The target is prefoldin subunit 4 from Ostreococcus.

Target sequence: MSAAKEVTWEDQQRICAFSRMNARAHEINSEIKHKEKQIDDLDEASTELAVNDEDDACVLMGECFVKMDNEQAEAKVEAMLTRERAALEALKGERKVLREGMEELKKKLYERLGNSINLEE

Starting binder sequence: SEEESSEEILAILQILFQIQMAIIGYQSILDDLEESDEDNEEEKAIIRAKIAELNELYAEYEAMLDQ

In silico complex, binder last:
């Protein structure tokens, strides 16, 4: 196959954009893993508070544990869960957009350049 | 740059992509080591050094696109 293989400035920009999007997608994978762990820990804390007979519980706020009554602790953990779940969904949304954009760029680059470039991981 | 053939430009871009994939791999290992409770400072230092070497190599190949 002797198709023309001339690389344009637009081709270079598409390859660079693909590379940046791929790097960001991998960063997001790490961030999602971290958020999922945080949510699992908070879910466990919520469960422990639901069966707690004591009047008080200690909740981590910043670098300190703060003693508060069980109702306050449950409300605080639930607010934290709500925030973390929303952040997780935002990360998943960003990843989806990146993967879709990456697939479009890959298709255009393979149509233009064929087997002259390999963008597979 | 203007004197490079399309074939040379593609080769450089391919190398840059592969270097980036290697950096991503080492960064993932480093992230796992940083989340661990274990004392793994020596391993982290080795991985950071590998990433630094790859960043320098990336800059060298990237500069060839400006020739």
């Amino acid at each position: 196959m002797s198709a023309a293989k001339e690389v344009t400035w637009e081709d270079q920009q598409r390859i660079c954009a693909f590379s940046r999007m791929n790097a960001r997608a991998h960063e997001i994978n790490s961030e999602i893993k971290h958020k999922e762990k945080q949510i699992d820990d908070l879910d466990e804390a919520s469960t422990e508070l639901a069966v707690n007979d004591e009047d008080d519980a200690c909740v981590l706020m910043g670098e300190c544990f703060v003693k508060m009554d069980n109702e306050q602790a449950e409300a605080k953990v639930e607010a934290m869960l709500t925030r973390e779940r929303a952040a997780l969904e935002a990360l998943k949304g960003e990843r989806k957009v990146l993967r879709e954009g990456m697939e479009e760029l890959k298709k255009k680059l393979y149509e233009r350049l064929g087997n002259s470039i390999n963008l597979e991981e | 740059s203007e004197e490079e053939s399309s074939e040379e430009i593609l080769a450089i871009l391919q190398i840059l992509f592969q270097i980036q994939m290697a950096i991503i791999g080492y960064q993932s290992i480093l992230d796992d080591l940083e989340e661990s409770d274990e004392d793994n400072e020596e391993e982290k230092a080795i991985i950071r050094a590998k990433i630094a070497e790859l960043n320098e190599l990336y800059a060298e190949y990237e500069a060839m696109l400006d020739q």

Every structure and binding outcome described here was predicted by computation, and none was measured.

## Mutant 1: L10R

The starting design served as the first reference, the best binder so far against which a mutant was judged. Its L10, in the first helix, packed against target V7. According to the prediction, the L10R variant bound far worse than the reference. It had no reliable pose, so the arginine's contacts are unknown. A long, charged side chain was probably a poor partner for the nonpolar valine.

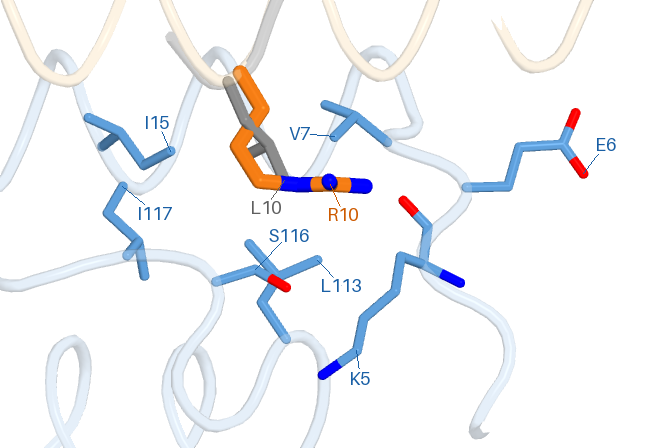
L10R overlaid on the reference pose near target V7 and I117, with the old side chain gray, the new one orange and target residues blue. Only one of the repeated predictions is pictured each time, with dashes for its possible hydrogen bonds; the description keeps to bonds found in a majority of the models.

## Mutant 2: E35W

Binder E35, much farther along the same helix, had no steady contact with the target. The predicted effect of E35W on affinity was beneficial. The tryptophan packed against target H34 and hydrogen-bonded to it, and binder D31 gained both kinds of contact with that histidine too. An aromatic ring offers a histidine a broad surface, which may have secured this end of the interface. This mutant became the reference.

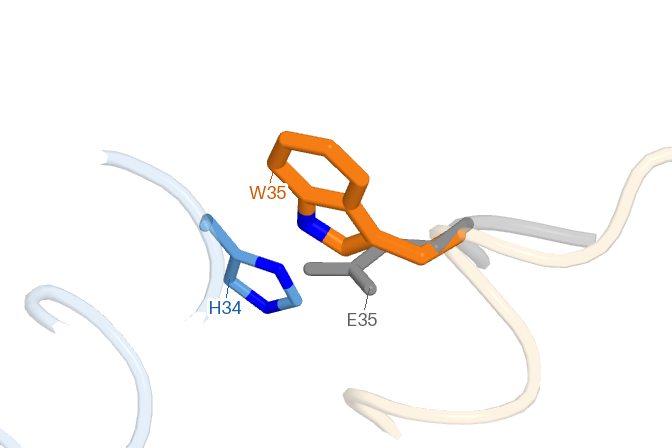
E35W beside target H34.

## Mutant 3: L13H + Q14I + F17I

Binder L13 packed on target Q12 and I15, and binder F17 on target F18 and L119. Between them, Q14 lay against target N118 and hydrogen-bonded to its backbone. Per the model, binding after these mutations moved sharply downward, and no trustworthy pose emerged. A leucine had turned polar, a hydrogen-bonding amide had gone and an aromatic ring had been removed. Any of these could have hurt.

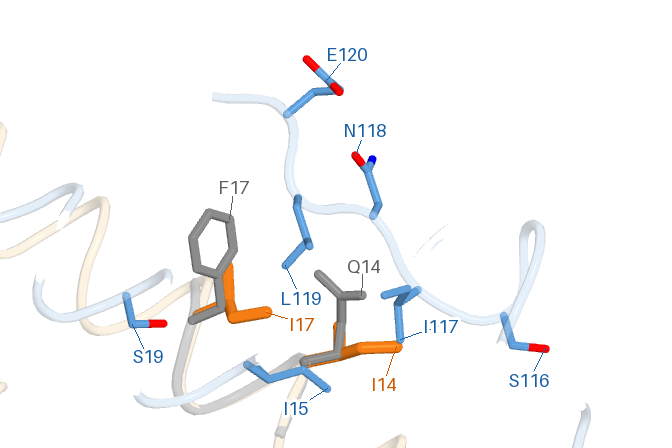
Q14I and F17I overlaid on the reference pose near target I15, N118 and L119.

## Mutant 4: I9V

Binder I9 only grazed target V7 and Q12. What I9V produced in the prediction was essentially unaltered binding. The valine brushed the same residues, suggesting that the extra carbon of isoleucine contributed little in this design. The reference kept I9.

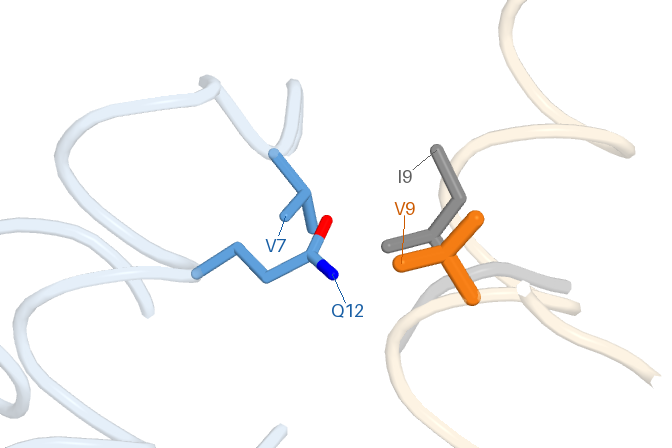
I9V beside target V7 and Q12.

## Mutant 5: L13F

This mutation changed only binder L13, which rested on target Q12 and I15. For the binder carrying L13F, the modelled association was strongly disfavored relative to the reference, with no dependable pose. Both side chains are hydrophobic, so shape is the likelier explanation: a rigid ring may not fit where a leucine does.

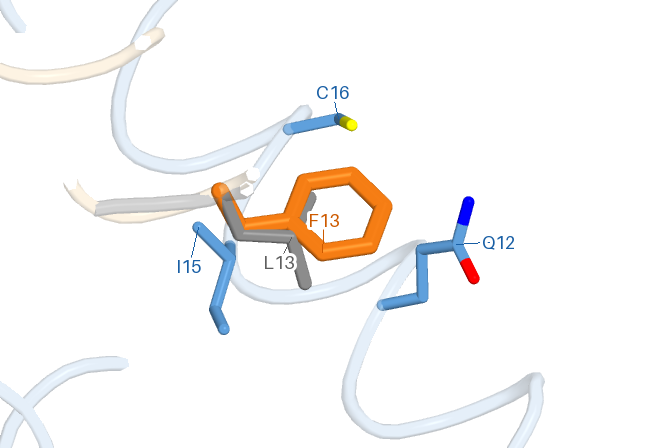
L13F overlaid on the reference pose near target Q12, I15 and C16.

## Mutant 6: E2A + Q27K + W35Y

Binder E2 and Q27 had no steady target contacts, while W35 packed on and hydrogen-bonded to target H34. This variant was predicted to bind better than the reference. Y35 kept the packing without the hydrogen bond, A2 and K27 made no steady contacts, and binder I9 now packed on target V7. The contacts do not clearly explain the gain, though the binder's less negative charge may have mattered. All three mutations were carried into the new reference.

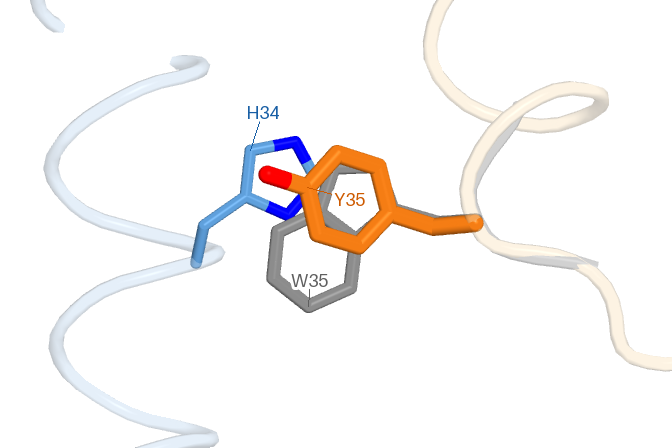
W35Y beside target H34.

## Mutant 7: I9V + L10V + M21F

In the new reference, binder I9 packed on target V7 and Q12, L10 on target V7, and M21 on target E121. The expected effect on affinity was severely detrimental, and the binder could not be placed with confidence. I9V alone had been harmless in the previous reference, which casts suspicion on the other two mutations. Still, shortening both side chains beside target V7 may have cost more than shortening one.

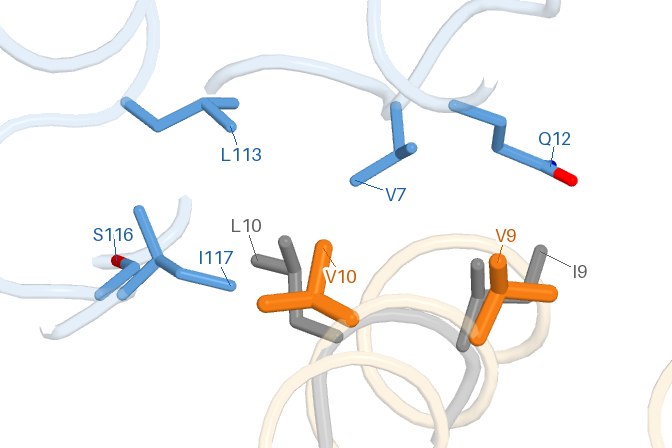
I9V and L10V overlaid on the reference pose near target V7 and Q12.

## Mutant 8: D32E

Binder D32 formed a salt bridge with target K33. With D32E, modelled binding moved neither up nor down to any clear degree. The longer glutamate kept the negative charge but made only glancing contact with the lysine, so this particular salt bridge seemed to matter little. D32 stayed.

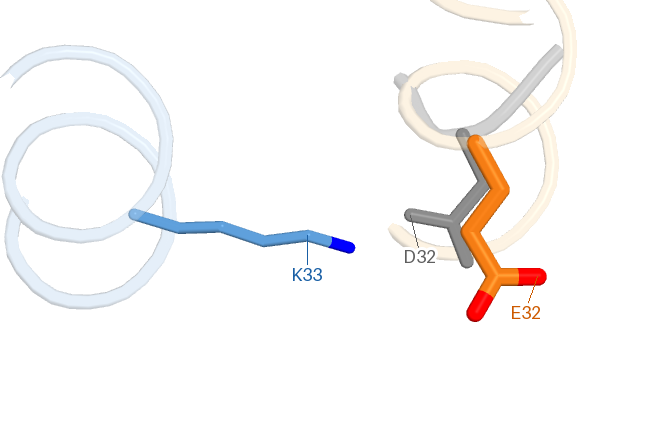
D32E beside target K33.

## Mutant 9: L10R

L10R was tried again, now in the updated reference, where binder L10 still packed on target V7. It produced much weaker predicted binding, again without a reliable pose. The gains made elsewhere evidently could not compensate for a charge at this hydrophobic contact.

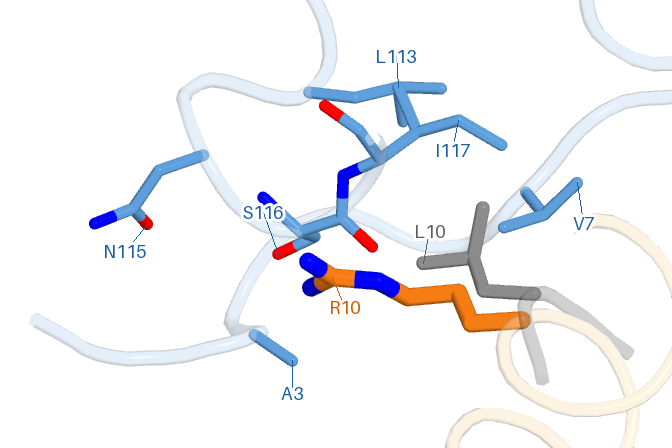
L10R overlaid on the reference pose near target V7, L113 and I117.

## Mutant 10: Q20T

Binder Q20 had packed on target S19 in the starting design but had no steady contact in the current reference. For the binder carrying Q20T, the computed association was favored over the reference. The threonine touched S19 only lightly, so new contacts hardly explain the result. A compact polar side chain may simply be easier to accommodate there than a long, flexible one. This mutant became the reference.

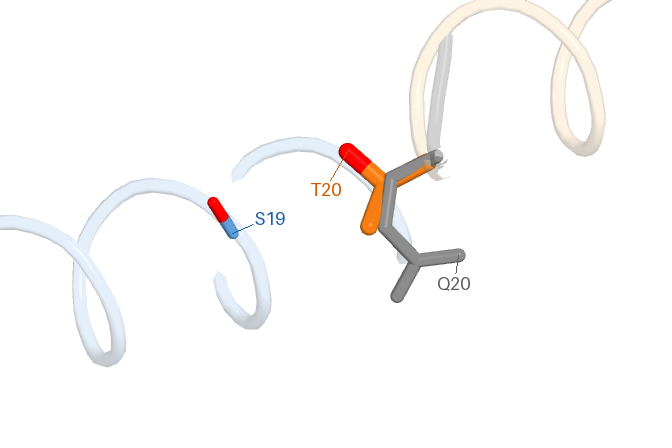
Q20T beside target S19.

## Mutant 11: M21E + D31L + Y35S

Binder M21 packed on target E121, and binder Y35 on target H34. Binder D31 formed a salt bridge with target K33, besides packing on and hydrogen-bonding to H34. According to the prediction, this variant bound far worse than the reference.

E21 hydrogen-bonded to target N22 but brought its negative charge close to that of E121. L31 packed only on target S30, S35 had no steady contact, and binder Q14 lost its packing on target I117. Charge repulsion and the lost hold on K33 and H34 are both plausible causes, and this mutant cannot separate them.

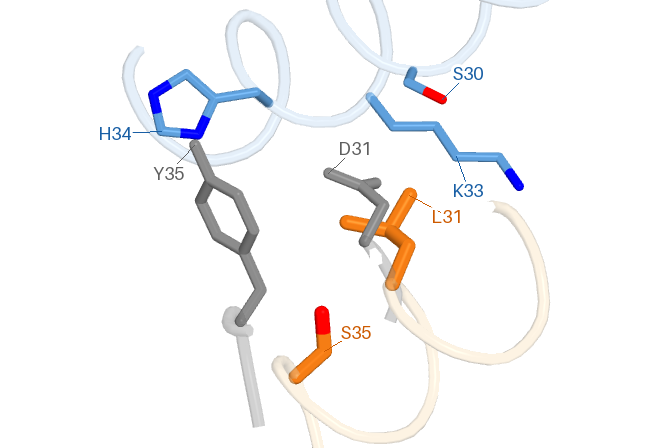
D31L and Y35S near target S30, K33 and H34.

## Mutant 12: S6D + F17K + M21Q

Binder S6 lay against target E6 and V7 and hydrogen-bonded to the V7 backbone. Binder F17 packed on target F18 and L119, and M21 on target E121. The predicted effect on affinity was strongly detrimental, with no credible pose. An aspartate beside target E6 could be repelled, and a lysine would be a poor substitute for a ring between hydrophobic residues, but neither mutation was tested alone.

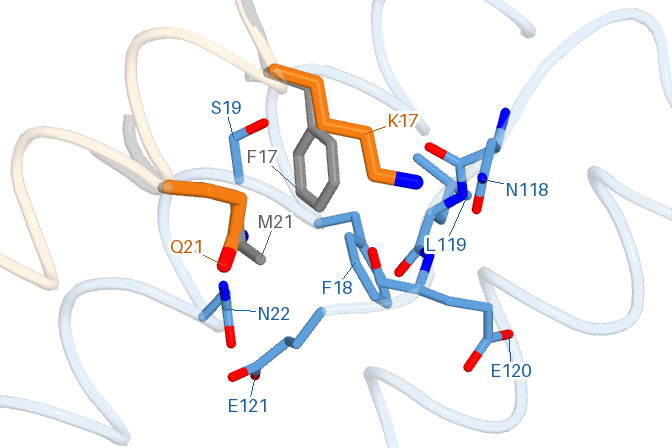
F17K and M21Q overlaid on the reference pose near target F18, L119 and E121.

## Mutant 13: A2R + L10P + Q14K

Binder A2 just brushed target E6, and L10 packed on target V7. Binder Q14 packed on target I117 and N118 and hydrogen-bonded to the N118 backbone. Per the model, binding after these mutations fell steeply, and the pose was unreliable. Proline lacks the backbone NH that a helix needs, making L10P a natural suspect, although losing the glutamine amide could also have contributed.

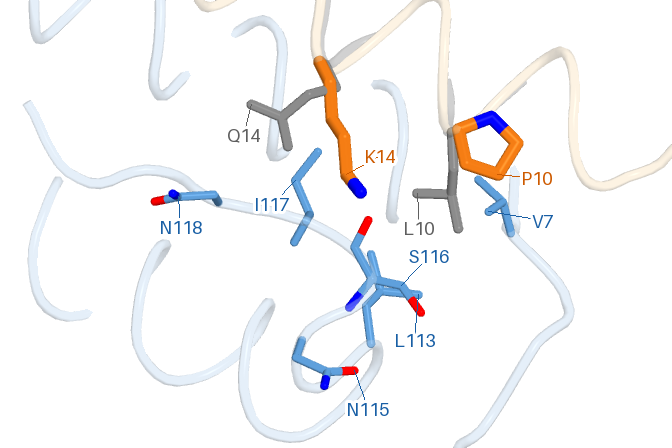
L10P and Q14K overlaid on the reference pose near target V7, I117 and N118.

## Mutant 14: A2E + F17L + Y35E

These mutations replaced binder A2, in light contact with target E6; F17, packed on target F18 and L119; and Y35, packed on target H34. What they produced was much weaker predicted binding.

L17 packed on target I15, I117 and L119 but not F18. E35 formed a salt bridge with target K33, while both it and binder D31 lost contact with H34. E2 had no steady contact, and binder T20 gained a hydrogen bond to target S19. The new interactions apparently did not make up for those lost with the target's F18 and H34 rings, though the added negative charge may also have hurt.

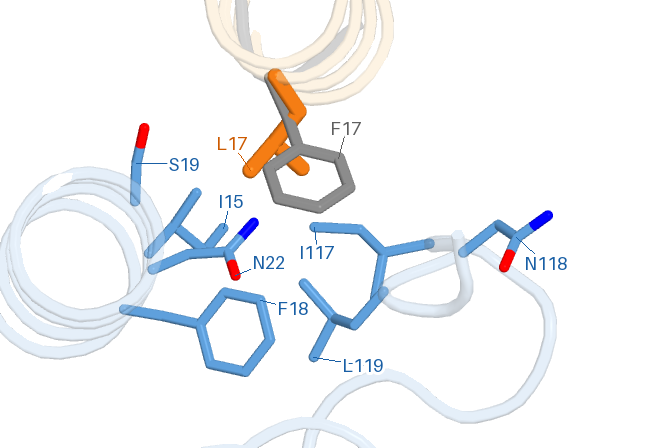
F17L near target I15, F18, I117 and L119.

## Mutant 15: I9H

Binder I9 packed on target V7 and Q12. For the binder carrying I9H, the predicted association was heavily disfavored relative to the reference, and no convincing pose was found. Since valine had been tolerated here earlier, the position seemed to need an aliphatic side chain, which a polar ring could not imitate.

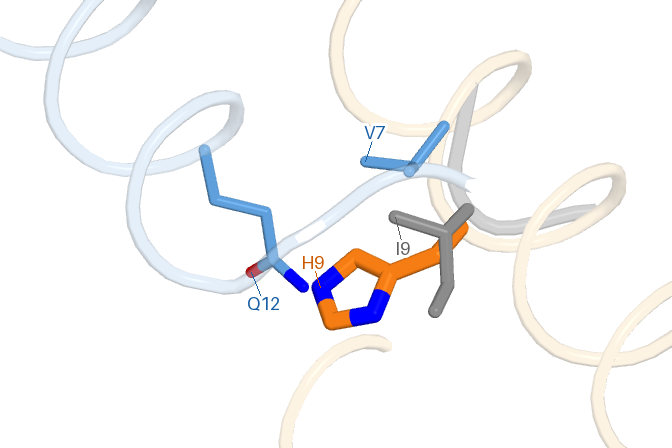
I9H overlaid on the reference pose near target V7 and Q12.

## Mutant 16: Y35W

Binder Y35 packed on target H34. According to the prediction, the Y35W variant bound about as well as the reference. Tryptophan kept the packing and restored the hydrogen bond to H34, so the shared aromatic surface probably mattered more than that bond. This also suggests that W35Y was not the main source of the gain in mutant 6. Y35 was retained.

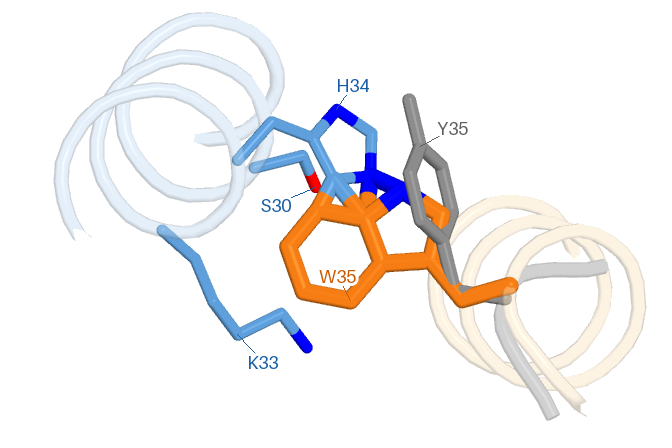
Y35W near target S30, K33 and H34.

## Mutant 17: M21N

Binder M21 rested against target E121. No appreciable effect on affinity was expected from M21N. The asparagine traded that packing for a hydrogen bond to target N22, and binder T20 gained one to target S19. These polar contacts may have offset the loss. Unlike the glutamate of mutant 11, asparagine reached N22 without placing a negative charge near E121. The reference kept M21.

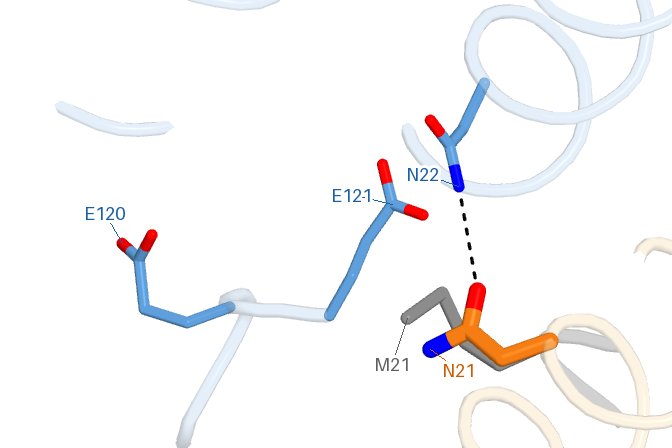
M21N near target N22, E120 and E121.

## Mutant 18: Q14L

Binder Q14 packed on target I117 and N118 and hydrogen-bonded to the N118 backbone. With Q14L, modelled binding moved far downward. Leucine still packed on I117 but lost N118 entirely, and binder I9 lost its packing on target Q12. The glutamine amide probably helped hold this target loop by its backbone, which a hydrocarbon side chain cannot do. That reading also fits the combined mutants containing Q14I and Q14K.

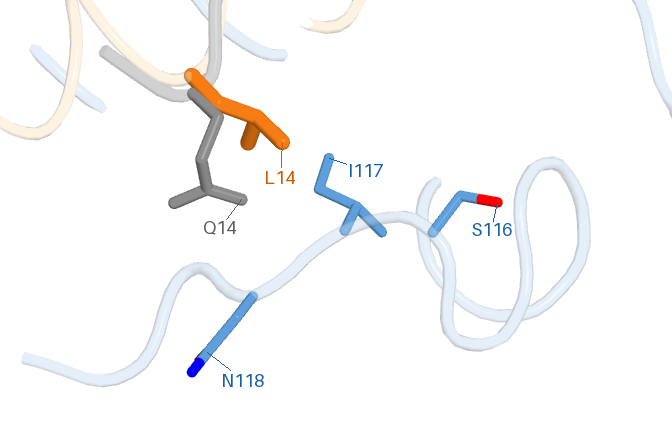
Q14L near target S116, I117 and N118.

## What the predictions favor

The best design overall was mutant 10, which differed from the start by E2A + Q20T + Q27K + E35Y. It had a confidently modelled interface and was predicted to bind far better than the starting design.

Final binder sequence: SAEESSEEILAILQILFQITMAIIGYKSILDDLEYSDEDNEEEKAIIRAKIAELNELYAEYEAMLDQ

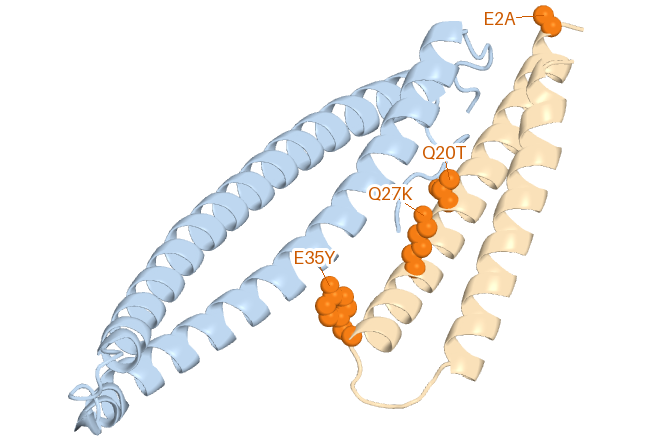
The final complex, with the target pale blue, the binder pale orange and the side chains that differ from the start as orange spheres.

The binder's first helix carried the interface, and its early turns were especially sensitive. There the predictions favor aliphatic side chains: isoleucine or valine at binder position 9 and leucine at 10 against target V7, and leucine at 13 against target Q12 and I15. They also favor glutamine at 14, to hydrogen-bond to the target N118 backbone. Binder S6, bonded to the target V7 backbone, and F17, against target F18 and L119, appear worth keeping, although both were changed only alongside other mutations.

Farther along the binder, the predictions favor threonine over glutamine at 20 and accept methionine or asparagine at 21. Binder I24 packed on target A23 and H26 but was never varied. At the far end, they favor tyrosine or tryptophan at 35 against target H34, supported by binder D31 reaching target K33 and H34. Either acidic residue served at 32.

The predictions argue most clearly against histidine at binder position 9, arginine at 10, phenylalanine at 13 and leucine at 14. With less certainty, they also discourage proline within the helix, negative charges beside target E6 or E121, and removal of the aromatic rings at binder positions 17 and 35.